# Fitting a nanobody to a WYL domain protein

The starting design is a 120-residue nanobody whose three binding loops, CDR1 to CDR3, rest on the strands and loops of a WYL domain-containing protein from *Deinococcus wulumuqiensis*.

Target sequence: MYQQRRNMRSEIIDAIGDKKIITFTYSGKHRKVEPHCLGENASGNIILRGYQIDGGSISREPEGWKLFKVEGISSLEILDADFDVRKDYKRNDSAMSKIISQI

Starting nanobody: DVQLVESGGGLVQPGGSLRLSCAASGDTIITYTLGWYRQAPGKQRELVATITDYDTTKYADSVKGRFTISRDNAKNTVYLQMNSLRPEDTAVYYCNARDNIYEDSAEEYWGQGTLVTVSS

In silico complex, binder last:
Amino acid sequence: MYQQRRNMRSEIIDAIGDKKIITFTYSGKHRKVEPHCLGENASGNIILRGYQIDGGSISREPEGWKLFKVEGISSLEILDADFDVRKDYKRNDSAMSKIISQI
Amino acid sequence: DVQLVESGGGLVQPGGSLRLSCAASGDTIITYTLGWYRQAPGKQRELVATITDYDTTKYADSVKGRFTISRDNAKNTVYLQMNSLRPEDTAVYYCNARDNIYEDSAEEYWGQGTLVTVSS
Repeated sequence: MYQQRRNMRSEIIDAIGDKKIITFTYSGKHRKVEPHCLGENASGNIILRGYQIDGGSISREPEGWKLFKVEGISSLEILDADFDVRKDYKRNDSAMSKIISQI
Repeated sequence: DVQLVESGGGLVQPGGSLRLSCAASGDTIITYTLGWYRQAPGKQRELVATITDYDTTKYADSVKGRFTISRDNAKNTVYLQMNSLRPEDTAVYYCNARDNIYEDSAEEYWGQGTLVTVSS
């Protein structure tokens, strides 16, 4: 549990660098996500910008650009499946005061 | 909590333009989905436009090509540029903010509204 949290950030960084699809549980929903940017918001939360391609959502729109607080992510898996960078992806995400890793 | 205050409403002739502003306070709007809704007399409130934190926009069919939603995170403000106004655009316009971007809450905030009248 405690070690998985440190590994989780490193795994997300690897998935961003390698452009690998990830899956995880967040807000009680299974998510399949193309991770694009990891950073810190103004409140100090570590957040992931990803494009959700499958799974659930508490919003009415499960597919699309999402922000996830890393502390709310569990059961992370990196899939052996690549993705292409989304055409509307923007570097230096404005939701982040500090970028940790980005495509 | 977010407090939203709209401004910029008024009387305008058909074909004219107005720019509505919605100033937010109490929290930054950077991660919010922001929107404009309107309610004409005797009708239900309807969506006009939304903009996500990632600047993805969505418009009601009746306003596409005429209205543009935008945001200025540095001023904590969302805008609605309304061009080619028609009498059927007459309504009270409401600013909306939804704190559901992180998918961990469903909190929603509304402004008081600003009246737009399109009439000769």

CDR1 touches target Ala95, CDR2 sits by target Arg49 and Lys90, and CDR3 lies across target Leu67. Numbering is sequential along each chain, not an antibody scheme. All structures and binding outcomes here are computer predictions, not measurements.

## CDR3 and its neighbours

Binder Tyr54 rests against target Arg49 and Trp65, Ile101 and Tyr102 cover target Leu67, and Glu103 pairs with target Arg31 and Lys66. Do Y54A, I101F, Y102R and E103Q help or harm? They harm predicted binding badly. No reliable pose emerges, perhaps because two tyrosines and a negative charge vanish together.

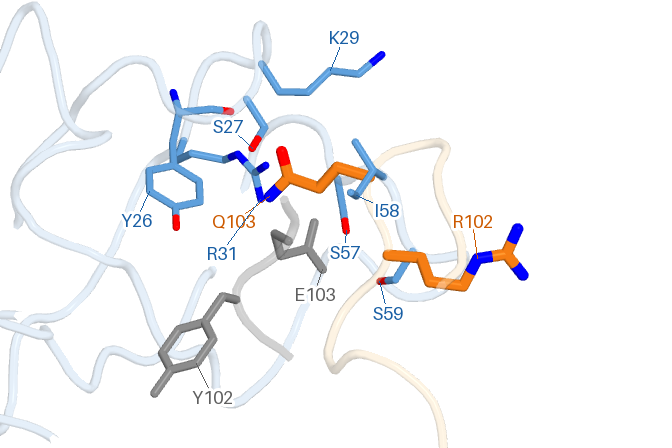
E103Q and Y102R on the earlier pose near target Tyr26 and Arg31, with old side chains gray, new ones orange and target residues blue. Here and below, any dashes link polar atoms that lie close in one sampled model; the text follows the consensus of the predictions, so the two can differ.

Ile101 touches target Leu67, and Asp104 forms a salt bridge with target Lys69. Is binding up, down or flat after I101L and D104M? Up, in the prediction, and both carry forward. Leu101 keeps the contact, while Met104 lies against target Tyr26 and Lys69. That packing may help, though neither substitution is tested alone.

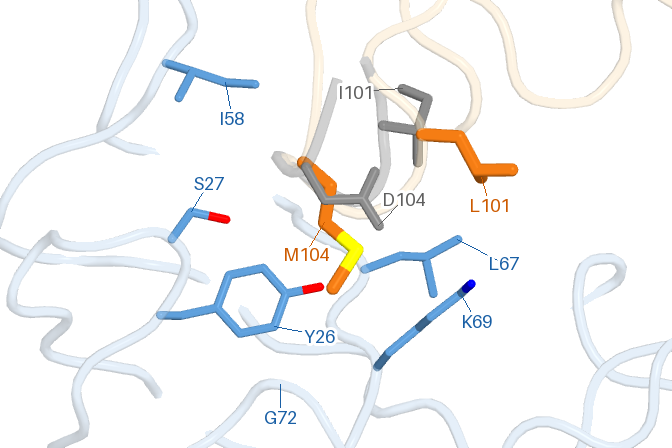
D104M and I101L beside target Tyr26, Leu67 and Lys69.

Tyr102 hydrogen-bonds to target Asn41, Glu103 holds its salt bridges, and Asn100 and Ser105 graze target Ser59 and Ile58. What do N100Y, Y102H, E103D and S105Q do to affinity? Predicted affinity falls sharply. Tyr100 packs against target Ser59, but His102 disengages and Asp103 loses the bridges, plausibly through shorter reach.

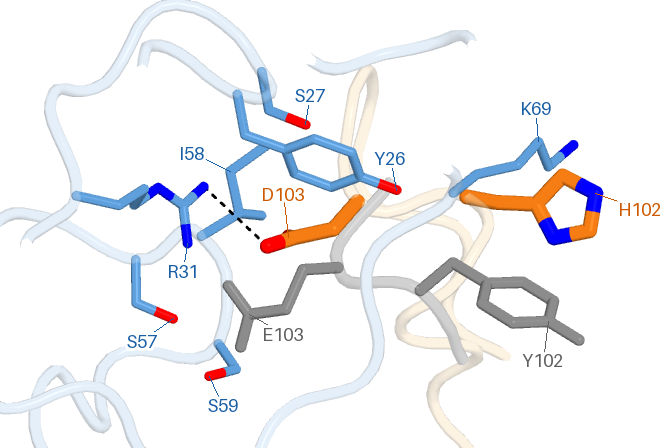
E103D and Y102H near target Tyr26, Arg31 and Ile58.

Tyr102 also covers target Ile47, Leu67 and Lys69. Is Y102K a gain, a loss or a wash? A predicted gain, making this the best design so far. Lys102 has no stable partner, but the pose shifts: Thr31 meets target Leu67, Leu101 reaches target Lys69, and Arg98 leaves the like-charged target Arg60. The benefit probably comes from this resettling.

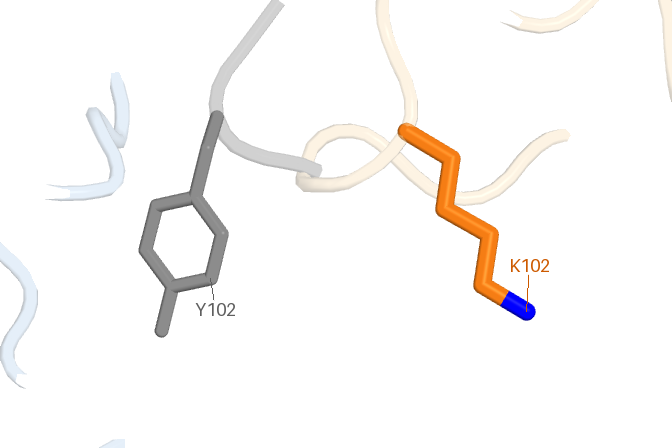
Y102K, with the old binder laid onto the new pose.

## CDR2 and CDR1

Asp53 pairs with target Arg49, while Tyr54 nestles against target Arg49, Trp65 and Lys90. Might the D53G, Y54S mutant bind more poorly? Yes, far poorer binding is expected. No convincing pose remains; such small residues probably cannot replace the charge and ring.

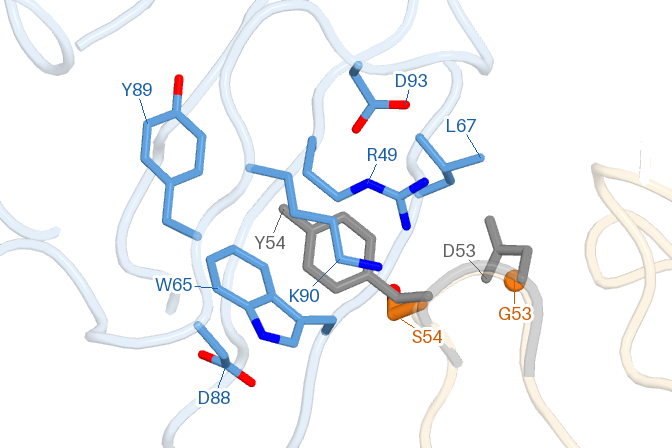
Y54S and D53G on the earlier pose, near target Arg49 and Trp65.

Ile30 touches target Ser94 and Ala95, Thr31 and Leu101 share target Leu67, and Tyr54 hydrogen-bonds to target Lys90's backbone. Would I30N, T31L, Y54W and L101Y tighten or loosen the grip? Loosen it greatly, the model predicts. The pose is uncertain, but three larger side chains may crowd the interface.

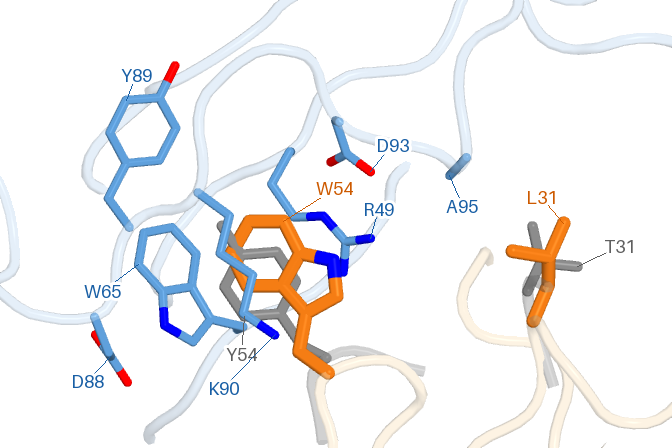
Y54W and T31L near target Arg49, Trp65 and Ala95.

## Around target Leu67

Binder Ser105 has no lasting contact. Does S105T help or harm? Neither, really, in the prediction, so serine stays. Thr105 is equally unengaged, which may explain the tolerance, although Glu103 loses a hydrogen bond to target Ser27.

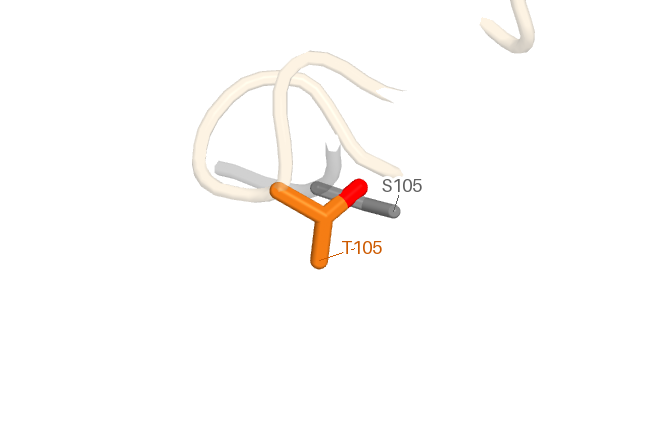
S105T, with no target residue close enough to draw.

Leu101 sits against target Ile47, Leu67 and Lys69. Does L101F send binding up, down or nowhere? Predicted binding goes far down. Phe101 touches the same residues, so the contacts offer no explanation; its rigid ring may simply fit less well.

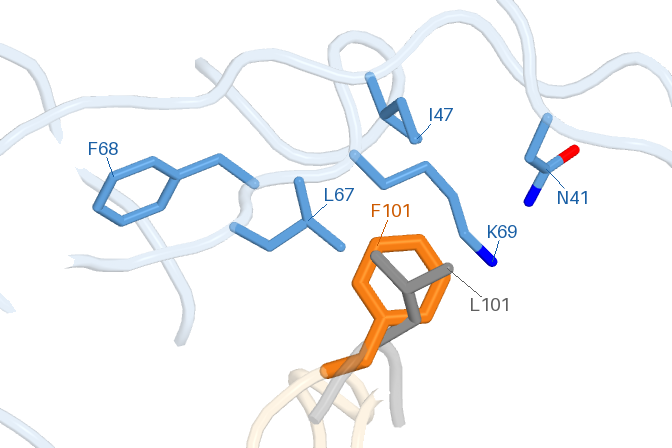
L101F against target Ile47, Leu67 and Lys69.

Beside Leu101's patch, Asn100 brushes target Leu67, while Lys102 and Ala106 lack steady partners. How do N100P, L101V, K102N and A106D affect affinity? Computed affinity drops steeply. Val101 retains only target Leu67, suggesting it is too short, and proline may constrain the loop.

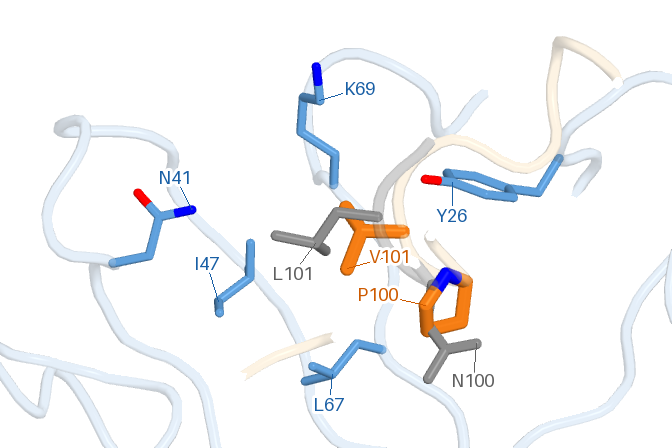
L101V and N100P near target Ile47 and Leu67.

Ile30, Tyr54 and Leu101 pack against target Ala95, Trp65 and Leu67 respectively, and Glu103 pairs with target Arg31. Are I30H, Y54F, L101E and E103Y a gain, loss or wash? A large predicted loss. In a shifted pose, Glu101 takes over target Arg31 and Tyr103 covers target Leu67. This swap apparently cannot offset losses elsewhere, including binder Lys58's salt bridge to target Glu61.

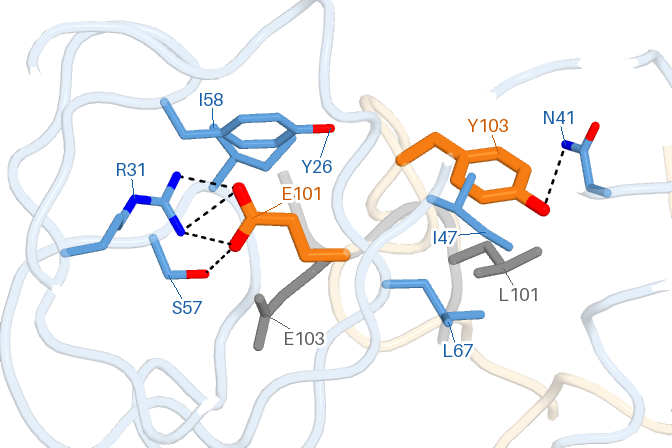
L101E and E103Y near target Arg31 and Leu67, with the old binder on the new pose.

## CDR1 and the patch around target Arg31

Ile30 touches target Ser94 and Ala95; Glu103 engages target Ser27, Arg31 and Ile58. Should I30T with E103K weaken binding? Yes, much weaker binding is expected. No dependable pose appears, possibly because lysine brings positive charge toward target Arg31.

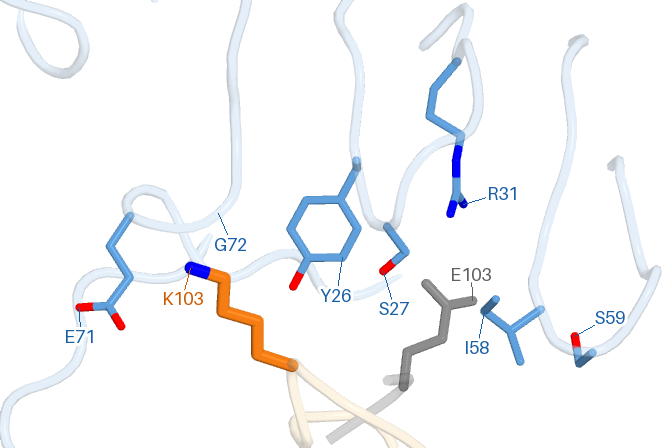
E103K on the earlier pose, near target Ser27 and Arg31.

Thr31 leans on target Leu67, and Glu103 bridges to target Arg31. Would T31A and E103D tighten or loosen the hold? They loosen the modelled hold. Ala31 barely reaches its partner, and Asp103 contacts target Ser27 without the salt bridge. Either shortening could be responsible.

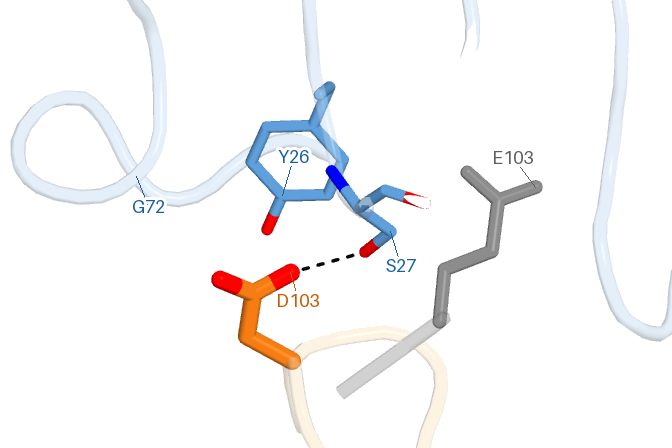
E103D near target Tyr26 and Ser27, with the old binder on the new pose.

## CDR2 and the flanks of CDR3

Asp53 and Asp55 pair with target Arg49 and Lys90, Arg98 skims target Ser59, and Met104 now touches target Ser27. Do D53Y, D55S, R98G and M104L help or harm? They severely harm predicted binding. No clear pose survives, plausibly because two salt-bridging acids are gone.

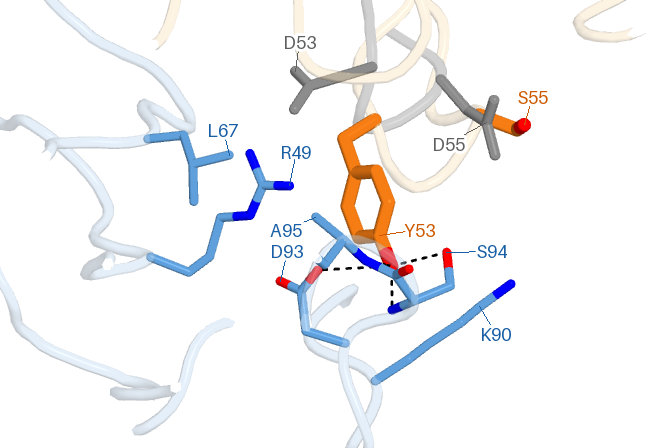
D53Y and D55S near target Arg49 and Lys90.

Arg98 and Asn100 graze target Ser59 and Leu67, Met104 rests on target Ser27, and Ser105 is free. Up, down or flat after R98Y, N100A, M104D and S105T? Predicted binding is up, and all four join the best design so far. The new residues touch lightly at most, so contacts don't explain it. A more negative loop may suit this arginine- and lysine-rich site.

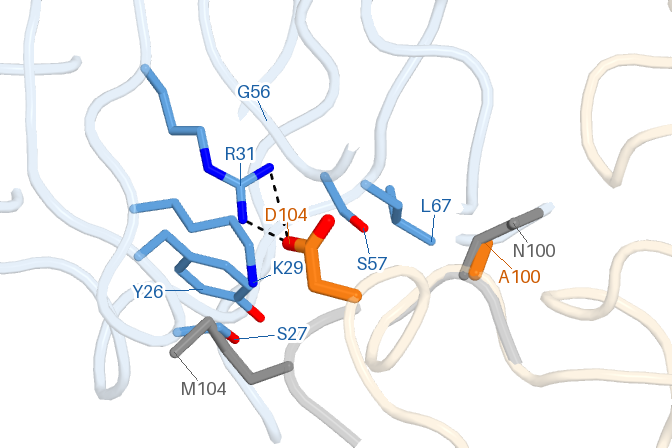
M104D and N100A near target Ser27 and Leu67, with the old binder on the new pose.

Thr56 and Tyr98 lack steady partners, Ala100 brushes target Leu67, and Leu101 covers its usual patch. What happens to affinity with T56I, Y98R, A100S and L101V? Predicted affinity decreases greatly. Ile56 gains target Trp65, but Val101 loses target Ile47 and Lys69, a plausible cost alongside the restored positive charge.

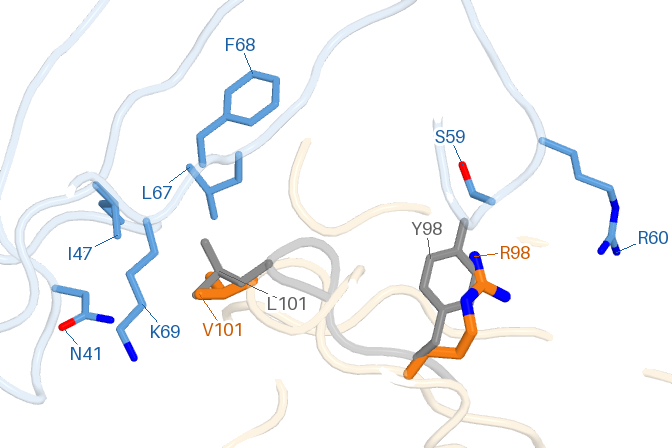
L101V and Y98R near target Ile47, Arg60 and Leu67.

Asp53 and Tyr54 both hold target Arg49, Asp104 skims target Ser27, and Glu107 is unengaged. Gain, loss or wash for D53N, Y54L, D104S and E107G? A heavy predicted loss. The mutant cannot be placed reliably, perhaps because it gives up a ring and three acids.

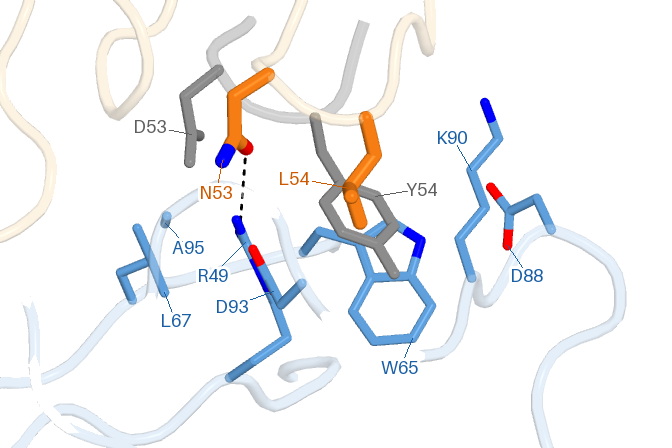
Y54L and D53N near target Arg49, Trp65 and Lys90.

Asp53 and Lys58 pair with target Arg49 and Glu61, Tyr98 is free, and Glu103 now only grazes target Lys66. Might D53G, K58R, Y98M and E103D give poorer binding? Yes, far poorer is expected. Arg58 keeps its bridge and Asp103 gains one with target Arg31, but Gly53 loses contact, making it the likeliest cause.

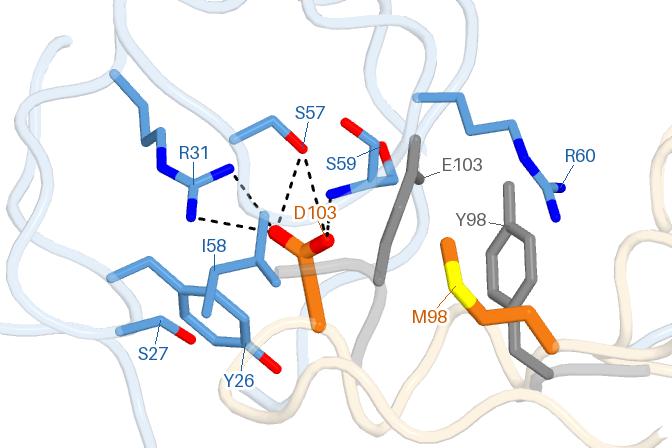
E103D and Y98M near target Arg31, Ser57 and Arg60.

Leu101 fills its patch, while Ala100, Asp104 and Glu108 brush target Leu67, Ser27 and Arg60. Would A100V, L101F, D104S and E108M tighten or loosen the grip? The predicted grip loosens markedly. Val100 packs against target Leu67 and Phe101 keeps leucine's partners, so contacts reveal little, but the result echoes L101F alone.

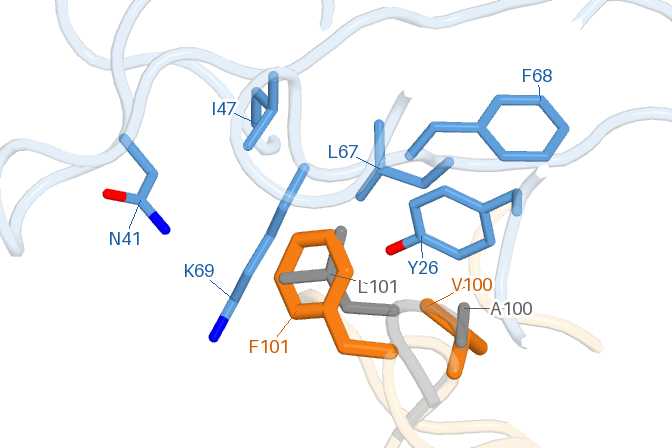
L101F and A100V beside target Ile47, Leu67 and Lys69.

## The whole interface

The best design overall carries R98Y, N100A, I101L, Y102K and S105T, with position 104 back at aspartate. It is predicted to bind far better than the start, with moderate confidence in the modelled interface.

Final nanobody: DVQLVESGGGLVQPGGSLRLSCAASGDTIITYTLGWYRQAPGKQRELVATITDYDTTKYADSVKGRFTISRDNAKNTVYLQMNSLRPEDTAVYYCNAYDALKEDTAEEYWGQGTLVTVSS

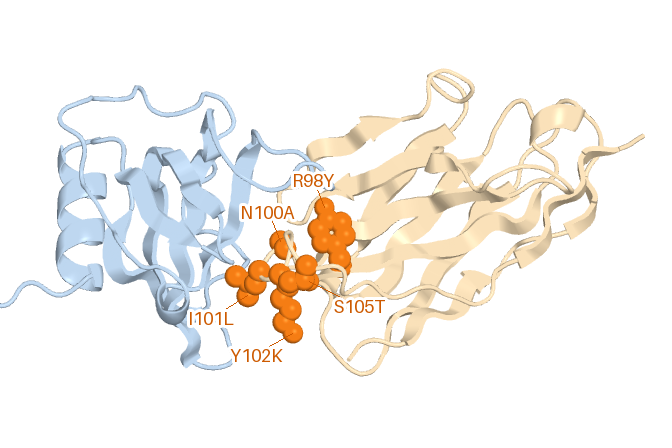
The final complex, with the target pale blue, the binder pale orange and side chains changed from the start as orange spheres.

The predictions favor a charge-matched CDR2, with Asp53, Asp55 and Lys58 facing target Arg49, Lys90 and Glu61, and Tyr54 supplying ring packing and a hydrogen bond. They also favor Thr31 and a medium-sized aliphatic side chain, Leu101, over target Leu67. Lysine beats tyrosine at binder position 102, apparently indirectly, and glutamate is the safest choice at 103 despite its faint final contact.

The clearest thing to avoid is phenylalanine at 101. Mutants that shorten that side chain to valine, remove CDR2's acids or replace Tyr54 also fare poorly in the predictions, though those substitutions always come with others.